# Variants of a minibinder against bacterial ribonuclease H

The starting design was an 89-residue minibinder that lay against bacterial ribonuclease H with an N-terminal loop and two helices. Every structure and every verdict on binding here was computed, not measured.

Target sequence: MGKNLKEVVIYTDGSCLGNPGPGGYGAILMYTDSKGEVHKKELSDKAKETTNNRMELMAAIASLQELKFPCKVTLYSDSQYLCRAYNENWIYGWIKKGFKDVKNPDLWQRLIELTSIHEMTFVWVKGHAENEYNELCDKLARNMAKEAMCELEKELTGEGVD

Starting design: QESFSDESPTDEERAAFHLRGASTALREIRENIRGAEEAIRWHHDHPGASPSPGGNAADEFLETLEGYLNAIRFFADIFLRAIRRYIAI

A model of the two together, with the target as the first chain:
């Protein structure tokens, strides 16, 4: 333990309508400054063709990209795919095999790069936890997935030639 | 592009962030070099032996070294990206 890193709490969630299919993610970043004031930031985005696991990874990646200093990060996710990879030490084995046969290696390599800078703690939470931020992330993710689906439907029908 | 915190990082803080990323990657490279050296020493000290019961000693030695080399390569790429970001400031 060397440095007084800023402590950041992150909540993430991913959603996908169909797997694969249109999807989205949501995230909430929070930290308390030296005056005791809480700062929050919401993130969300969508993808027209994705998977639930890819959206879970994207939520974590997008959140960590917002951090401009090394931080002590606690990240809450209902993704066993994400949390077990770190908590059960799958990551190092993947690196040693050059990511052979690993799904989503593009996103994993980016996430590993980002997490290597910070002090990371991944906390698995059950879906529909009673925390308002878990619920907000779920809503953000589902809304983005619905927006992606609506945009895809418009492209298939509104762009048609008659 | 807005920072998450109320404070925008100075150029010095941005440089330190990227150099921390480089230092972390370098530490991982060093650990894997040490691991490869230990594996070579073990192989030399135990001719024909397999660390796994019933295993093939030569295959396991090669697989172990390949693993360390893959890790060294992976973290070397991270190191270079961090240094390039530092230089770009």
């Amino acid at each position: 333990m060397g440095k007084n890193l800023k402590e950041v709490v992150i909540y993430t969630d991913g959603s996908c309508l169909g797997n694969p299919g249109p999807g989205g993610y949501g995230a909430i970043l929070m930290y308390t400054d030296s005056k005791g004031e809480v700062h929050k930031k919401e993130l969300s985005d969508k993808a027209k063709e994705t998977t639930n696991n890819r959206m879970e990874l994207m939520a974590a990646i997008a959140s960590l990209q917002e951090l401009k200093f090394p931080c002590k990060v606690t990240l809450y996710s209902d993704s066993q795919y994400l949390c077990r990879a770190y908590n059960e030490n799958w990551i190092y084995g993947w690196i040693k095999k050059g990511f052979k046969d690993v799904k989503n290696p593009d996103l994993w390599q980016r996430l590993i790069e980002l997490t290597s800078i910070h002090e990371m703690t991944f906390v698995w939470v059950k879906g529909h936890a009673e925390n308002e931020y878990n619920e907000l992330c779920d809503k953000l993710a589902r809304n983005m997935a619905k927006e992606a689906m609506c945009e895809l439907e418009k492209e298939l029908t509104g762009e048609g030639v008659d | 592009q807005e920072s998450f915190s109320d404070e925008s990082p100075t150029d010095e803080e941005r440089a330190a962030f990227h150099l921390r990323g480089a230092s972390t990657a370098l530490r991982e490279i060093r650990e894997n070099i040490r691991g490869a050296e230990e594996a070579i020493r073990w192989h030399h000290d135990h001719p024909g032996a397999s660390p796994s019961p019933g295993g093939n000693a030569a295959d396991e030695f090669l697989e172990t070294l390949e693993g360390y080399l893959n890790a060294i390569r992976f973290f070397a790429d991270i190191f270079l990206r961090a240094i390039r970001r530092y230089i770009a400031i």

In the binder's loop, Phe4 rested on the target's strands, among Val8, Leu29, Met30, Tyr31 and Lys41. Helix 1 set Phe17 against the target around Phe69, Ile117 and His118. From helix 2, Phe74 reached target Ile95, Phe99, Gln109 and Ile112, and its neighbour Phe75 also met Ile95. Farther along, binder Arg81 and Arg85 formed salt bridges with target Glu113.

Each design was made from, and compared with, the best one so far, called the template.

## 1. F75V

F75V was predicted to be strongly unfavorable for binding. The phenylalanine on helix 2 had leaned on target Ile95, and with valine the binder could not be placed reliably. A short, β-branched side chain probably lacked the reach and suited the helix less well. The starting design remained the template.

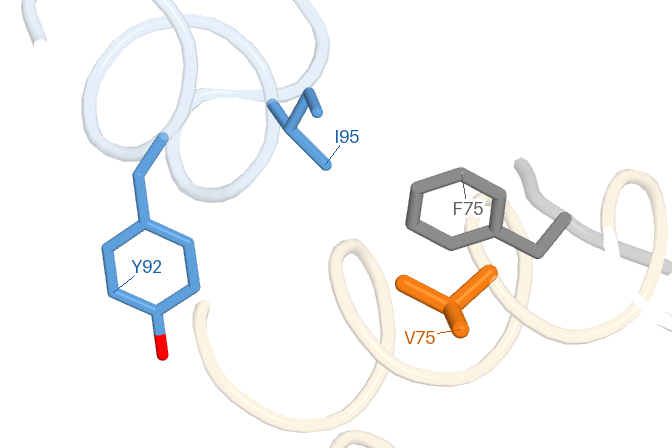
F75V near target Tyr92 and Ile95, with the old side chain in gray, the new one in orange and the target's residues in blue. Each close-up shows one of several predicted models, with close polar atoms joined by dashes; a bond that most other predictions lack is treated as absent in the text.

## 2. S3P

Given S3P, the design was expected to surpass the template in binding. The loop serine had made no lasting contact, whereas proline nestled against target Val8, Tyr31 and Phe69, with a main-chain hydrogen bond to Lys68. The binder shifted, and its Ser5 gained hydrogen bonds to target Lys41 and Lys68. Proline plausibly supplied both a nonpolar surface and a stiffer loop. This design became the template.

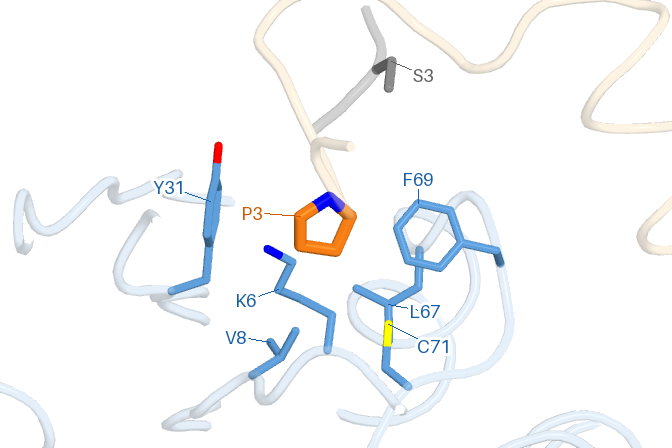
S3P, with the old binder laid onto the new pose, among target Lys6, Val8, Tyr31, Leu67, Phe69 and Cys71.

## 3. E13Y+G67N

Next came E13Y+G67N, which diminished predicted binding. On helix 1, tyrosine kept the glutamate's contact with target Lys68 and added Phe69. On helix 2, asparagine settled against target Lys96, which glycine had only grazed. However, binder Ala71 lost that lysine, and binder Arg81 lost its hydrogen bond to target Gln109. Those losses may have outweighed the gains, though neither change could be blamed alone. Both were dropped.

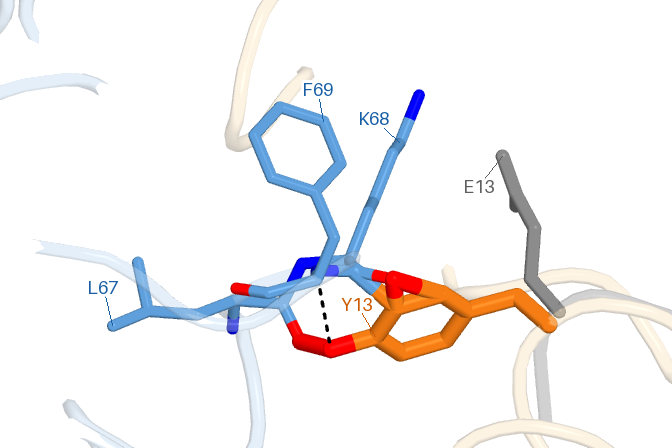
E13Y beside target Leu67, Lys68 and Phe69.

## 4. P3M+A71Q

With P3M+A71Q on the binder, modelled binding fell far below the template's. Methionine occupied the proline's patch and extended to target Lys6 and Cys71, but traded the backbone hydrogen bond with Lys68 for one with Tyr31. On helix 2, Gln71 added target Ile95 to the alanine's contact with Lys96. A looser loop or crowding at position 71 could have been responsible, but the contacts did not explain so large a drop. The template stood.

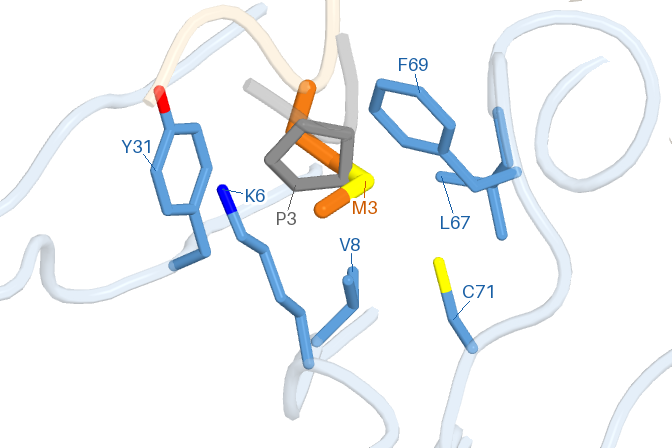
P3M among target Lys6, Val8, Tyr31, Leu67, Phe69 and Cys71.

## 5. E13K+F17H

The binder with E13K+F17H was predicted to bind far less avidly than the template. Phe17 had lain against target Leu114, Ile117 and His118; histidine retained only Ile117 of these and picked up Phe69. Lysine at 13 exchanged target Lys68 for Phe69. A smaller, more polar ring may have covered this patch poorly, and a positive charge near Lys68 may have added to the cost. Neither change was kept.

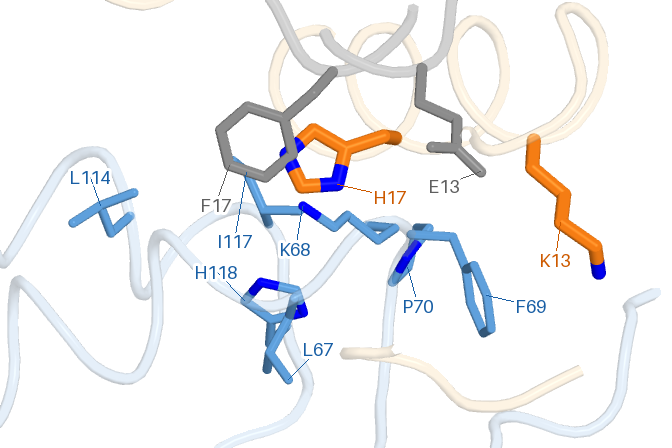
E13K+F17H with target Lys68, Phe69, Leu114, Ile117 and His118 among the residues drawn.

## 6. E13N

For E13N, the computed verdict was neutral. Asparagine touched target Phe69 where glutamate had touched Lys68. Elsewhere, binder Arg81 gained a salt bridge with target Glu113, while binder Phe17 slipped off target Leu114. Position 13 apparently did not need its negative charge. The template kept Glu13.

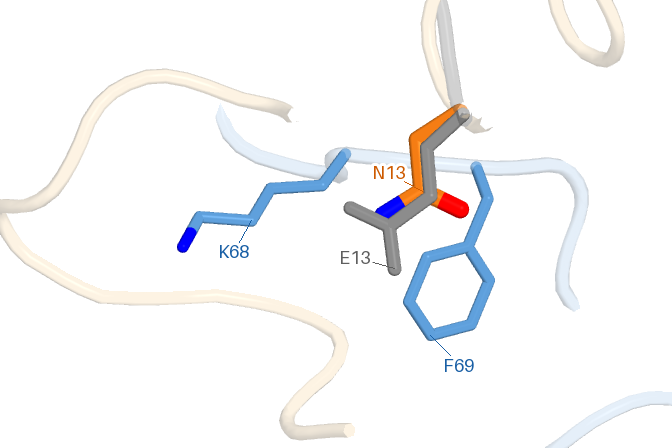
E13N, with the old binder laid onto the new pose, beside target Lys68 and Phe69.

## 7. F4D

F4D came out as highly unfavorable in the prediction. The loop's aromatic ring had spread across target Leu29, Met30, Tyr31, His39, Lys40 and Lys41. Aspartate found no stable partner, and the binder adopted a different pose. Despite the nearby lysines, this strand surface seemed to call for a broad nonpolar group, which a small carboxylate could not supply. Phe4 stayed.

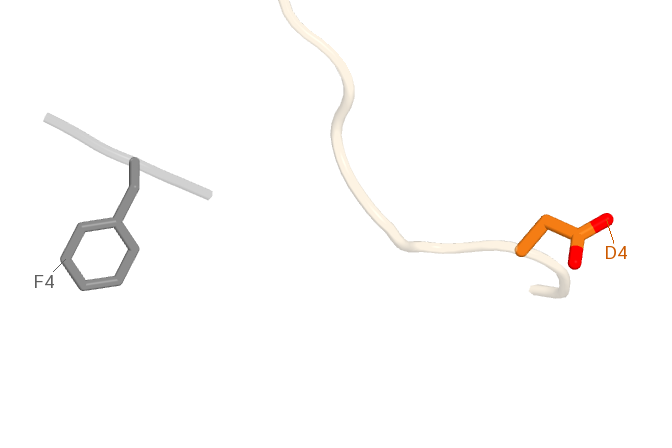
F4D, with the old binder laid onto the new pose and no target residue close enough to draw.

## 8. F17Y+R85K

Given F17Y+R85K, the design was expected to outdo the template. Tyrosine kept target Ile117 and His118, exchanged Leu114 for Phe69, and hydrogen-bonded to His118. Near the end of helix 2, lysine gave up the arginine's salt bridge with target Glu113 but also escaped the like charge of target Arg110. A full aromatic ring bearing a hydroxyl plausibly suited the partly polar site, although this design alone could not apportion the credit. Both changes entered the template.

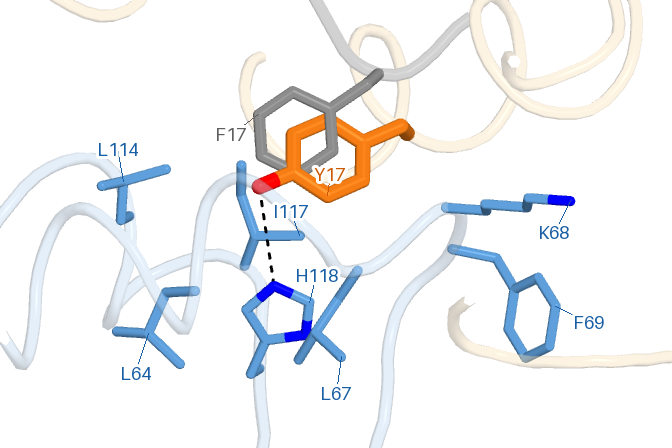
F17Y with target Phe69, Leu114, Ile117, His118 and their neighbours.

## 9. S5N+E7P

The loop changes S5N+E7P left predicted binding essentially unaffected. Serine's hydrogen bond to target Lys68 disappeared, and asparagine merely brushed Lys40 and Lys41. Proline lost the glutamate's glancing contact with target Lys68. Binder Glu2 gained a hydrogen bond to target His39, so the loop may have compensated by rearranging. The template was retained.

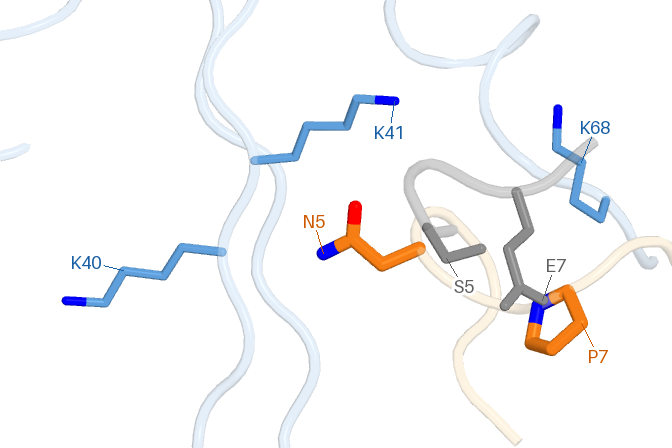
S5N+E7P near target Lys40, Lys41 and Lys68.

## 10. K85R

With K85R on the binder, computed binding was flat against the template. The restored arginine again bridged to target Glu113 and again approached target Arg110, so attraction and repulsion may have cancelled. This reversal also separated the changes of design 8, pointing to F17Y as the source of that gain. Lys85 stayed.

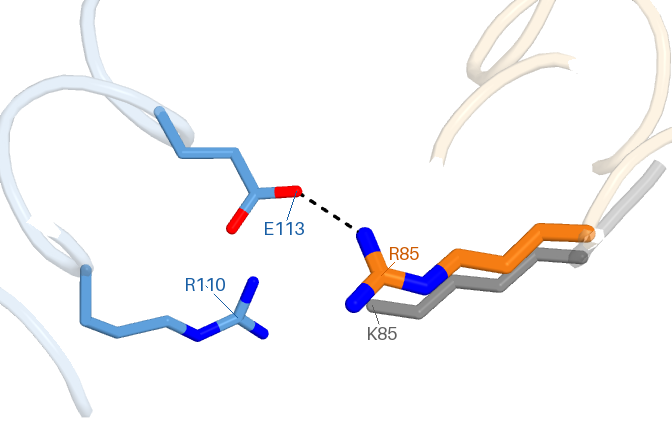
K85R beside target Arg110 and Glu113.

## 11. Q1F

The binder with Q1F was expected to bind about as avidly as the template. The terminal glutamine's backbone hydrogen bond to target Lys6 gave way to phenylalanine lying against the same lysine, and binder Glu13 lost touch with target Phe69. A ring on a probably mobile chain end seemed to add little, and it was not kept.

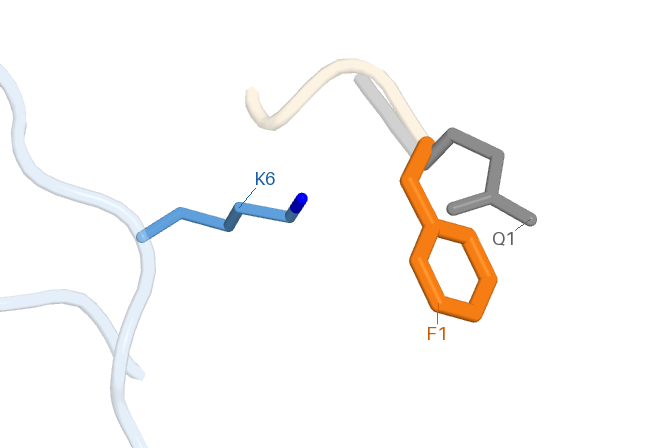
Q1F beside target Lys6.

## 12. R20K+F75I

For R20K+F75I, the predicted verdict was a loss. On helix 1, lysine held the arginine's contact with target Pro70 but not with Ile117, and binder Thr24 came away from target Ser116. Isoleucine at 75 failed to hold target Ile95. That echoed the valine result and suggested that β-branched side chains served poorly there, though R20K may have shared the blame. Both changes were discarded.

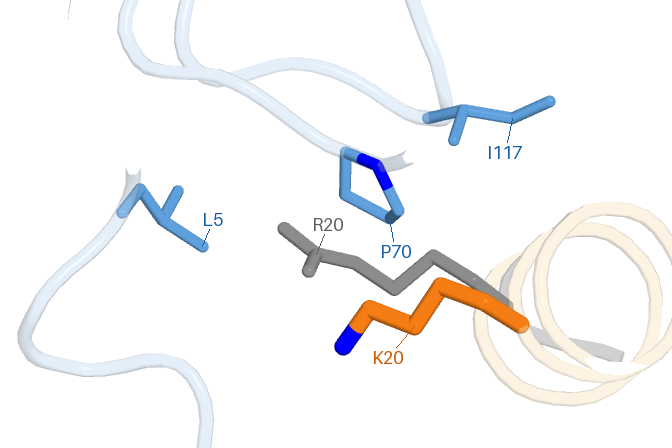
R20K near target Leu5, Pro70 and Ile117.

## 13. E66R+F75W

E66R+F75W was modelled as favorable for binding. Position 66 on helix 2 only skimmed target Lys96, before and after. Tryptophan kept target Ile95 and stretched to Ile112 and Ser116, although binder Asn32 lost its hydrogen bond to target Tyr92. The larger indole, covering more of the target's helical surface, looked the likelier cause, but it was not tested alone. Both changes were carried into the template.

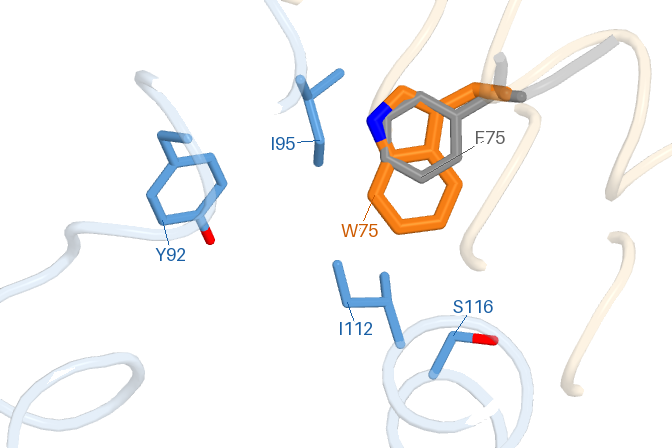
F75W among target Tyr92, Ile95, Ile112 and Ser116.

## 14. Y68D

Given Y68D, the design was expected to roughly equal the template. The tyrosine on helix 2 had rested against target Lys96, and aspartate formed a salt bridge with it instead, while binder Lys85 drew near the like-charged target Arg110. Lysine offers both an aliphatic stem and a charged tip, and engaging either seemed to serve. Tyr68 remained.

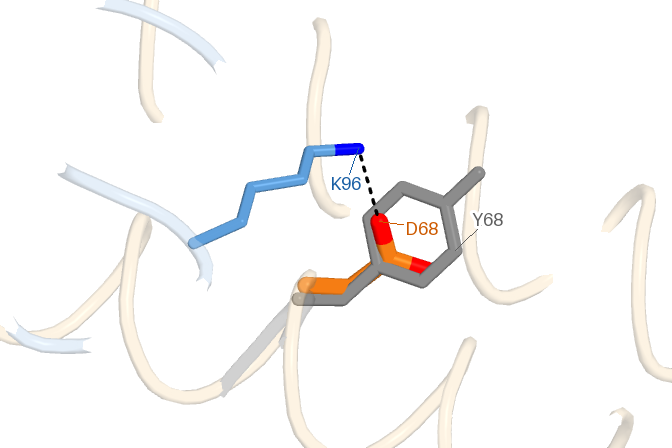
Y68D beside target Lys96.

## 15. R66L

When R66L was examined, modelled binding proved about the same. Leucine, like arginine, made only marginal contact with target Lys96. The positive charge at 66 thus appeared dispensable, consistent with tryptophan having driven the gain in design 13. The template kept Arg66.

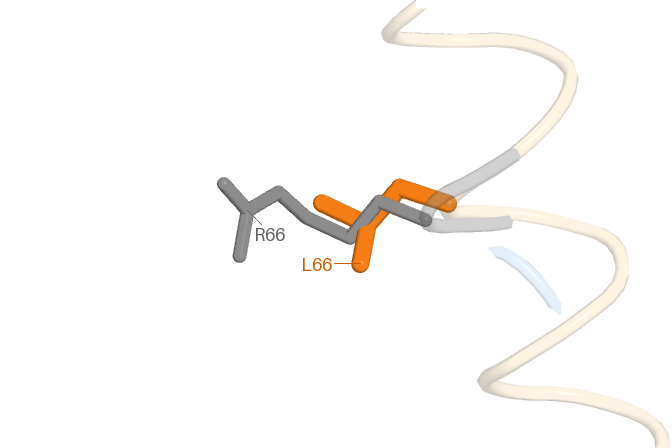
R66L, with no target residue near enough to be drawn.

## 16. P3I+F74S

With P3I+F74S on the binder, predicted binding was down from the template. Isoleucine preserved the main-chain hydrogen bond with target Lys68 and the contacts with Val8 and Tyr31, replacing Phe69 with Lys6, Leu67 and Cys71. Serine at 74 scarcely reached target Ile95 and lost Phe99, Gln109 and Ile112, while binder Trp75 lost target Ser116. Removing the ring was the more obvious cost, but losing proline may also have mattered. Neither change was adopted.

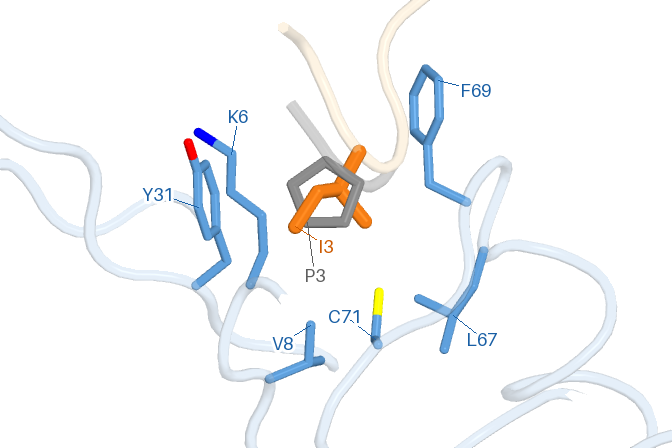
P3I among target Lys6, Val8, Tyr31, Leu67, Phe69 and Cys71.

## 17. D59E+K85R

The binder with D59E+K85R was predicted to hold the target about as tightly as the template. Neither acid at position 59 of helix 2 engaged the target consistently. Arg85 once more paired with target Glu113 at the price of approaching Arg110, apparently the same even trade as before. The template did not change.

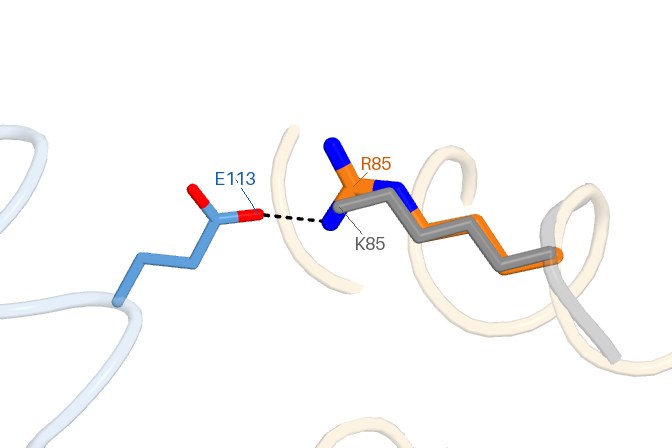
K85R beside target Glu113.

## 18. E2L

For E2L, the computed verdict was neither gain nor loss. The loop glutamate had hovered at the edge of target Tyr31, His39, Lys68 and Phe69, and leucine made closer contact with Tyr31 and His39. The contacts did not reveal why this brought no benefit. Glu2 was retained.

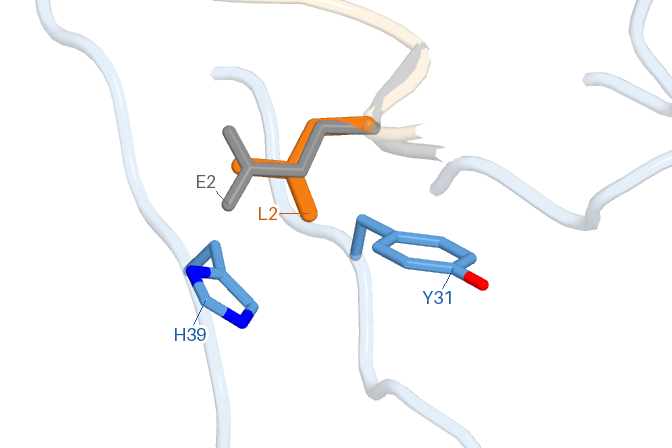
E2L beside target Tyr31 and His39.

## The final design

The best overall was design 13, which carried S3P+F17Y+E66R+F75W+R85K relative to the start. It was predicted to bind far better than the starting design, and its interface was modelled with confidence.

Final sequence: QEPFSDESPTDEERAAYHLRGASTALREIRENIRGAEEAIRWHHDHPGASPSPGGNAADEFLETLRGYLNAIRFWADIFLRAIRKYIAI

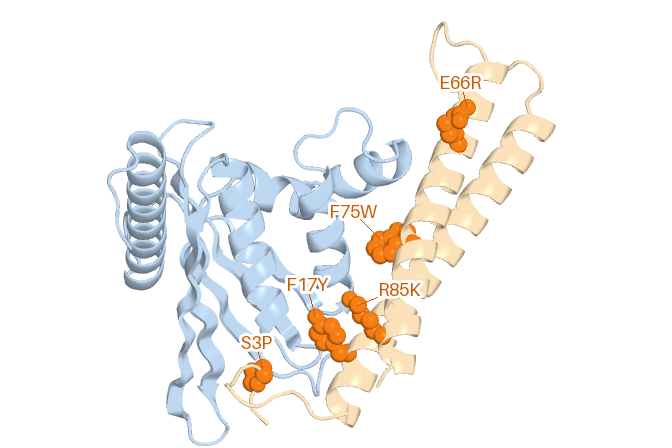
The whole final complex, with the target in pale blue, the binder in pale orange and the side chains that differ from the start as orange spheres.

## What this target wants from a binder

The predictions favored ring-shaped side chains anchoring the loop and both helices. In the loop, they favored proline at 3, against target Val8, Tyr31 and Phe69, and phenylalanine at 4, across the target's strands. On helix 1, they preferred tyrosine to phenylalanine at 17, beside target Phe69 and Ile117. Its hydrogen bond to target His118 was absent from the final model, so that bond may not explain the preference. On helix 2, they favored large aromatics, Phe74 and Trp75, over the surface around target Ile95 and Ile112.

Polar contacts bordered these anchors, with binder Asn70 bonded to the backbone of target Lys96 and binder Arg81 paired with target Glu113, though neither position was varied. Binder positions 1, 2, 5, 7, 13, 59, 66, 68 and 85 each accepted a substitution with little predicted effect.

The clearest things to avoid were aspartate at 4 and valine at 75. Paired changes also cautioned, less directly, against histidine at 17, serine at 74, isoleucine at 75 and replacing Pro3. Overall, the predictions favored keeping the anchors well filled over adding contacts around the rim.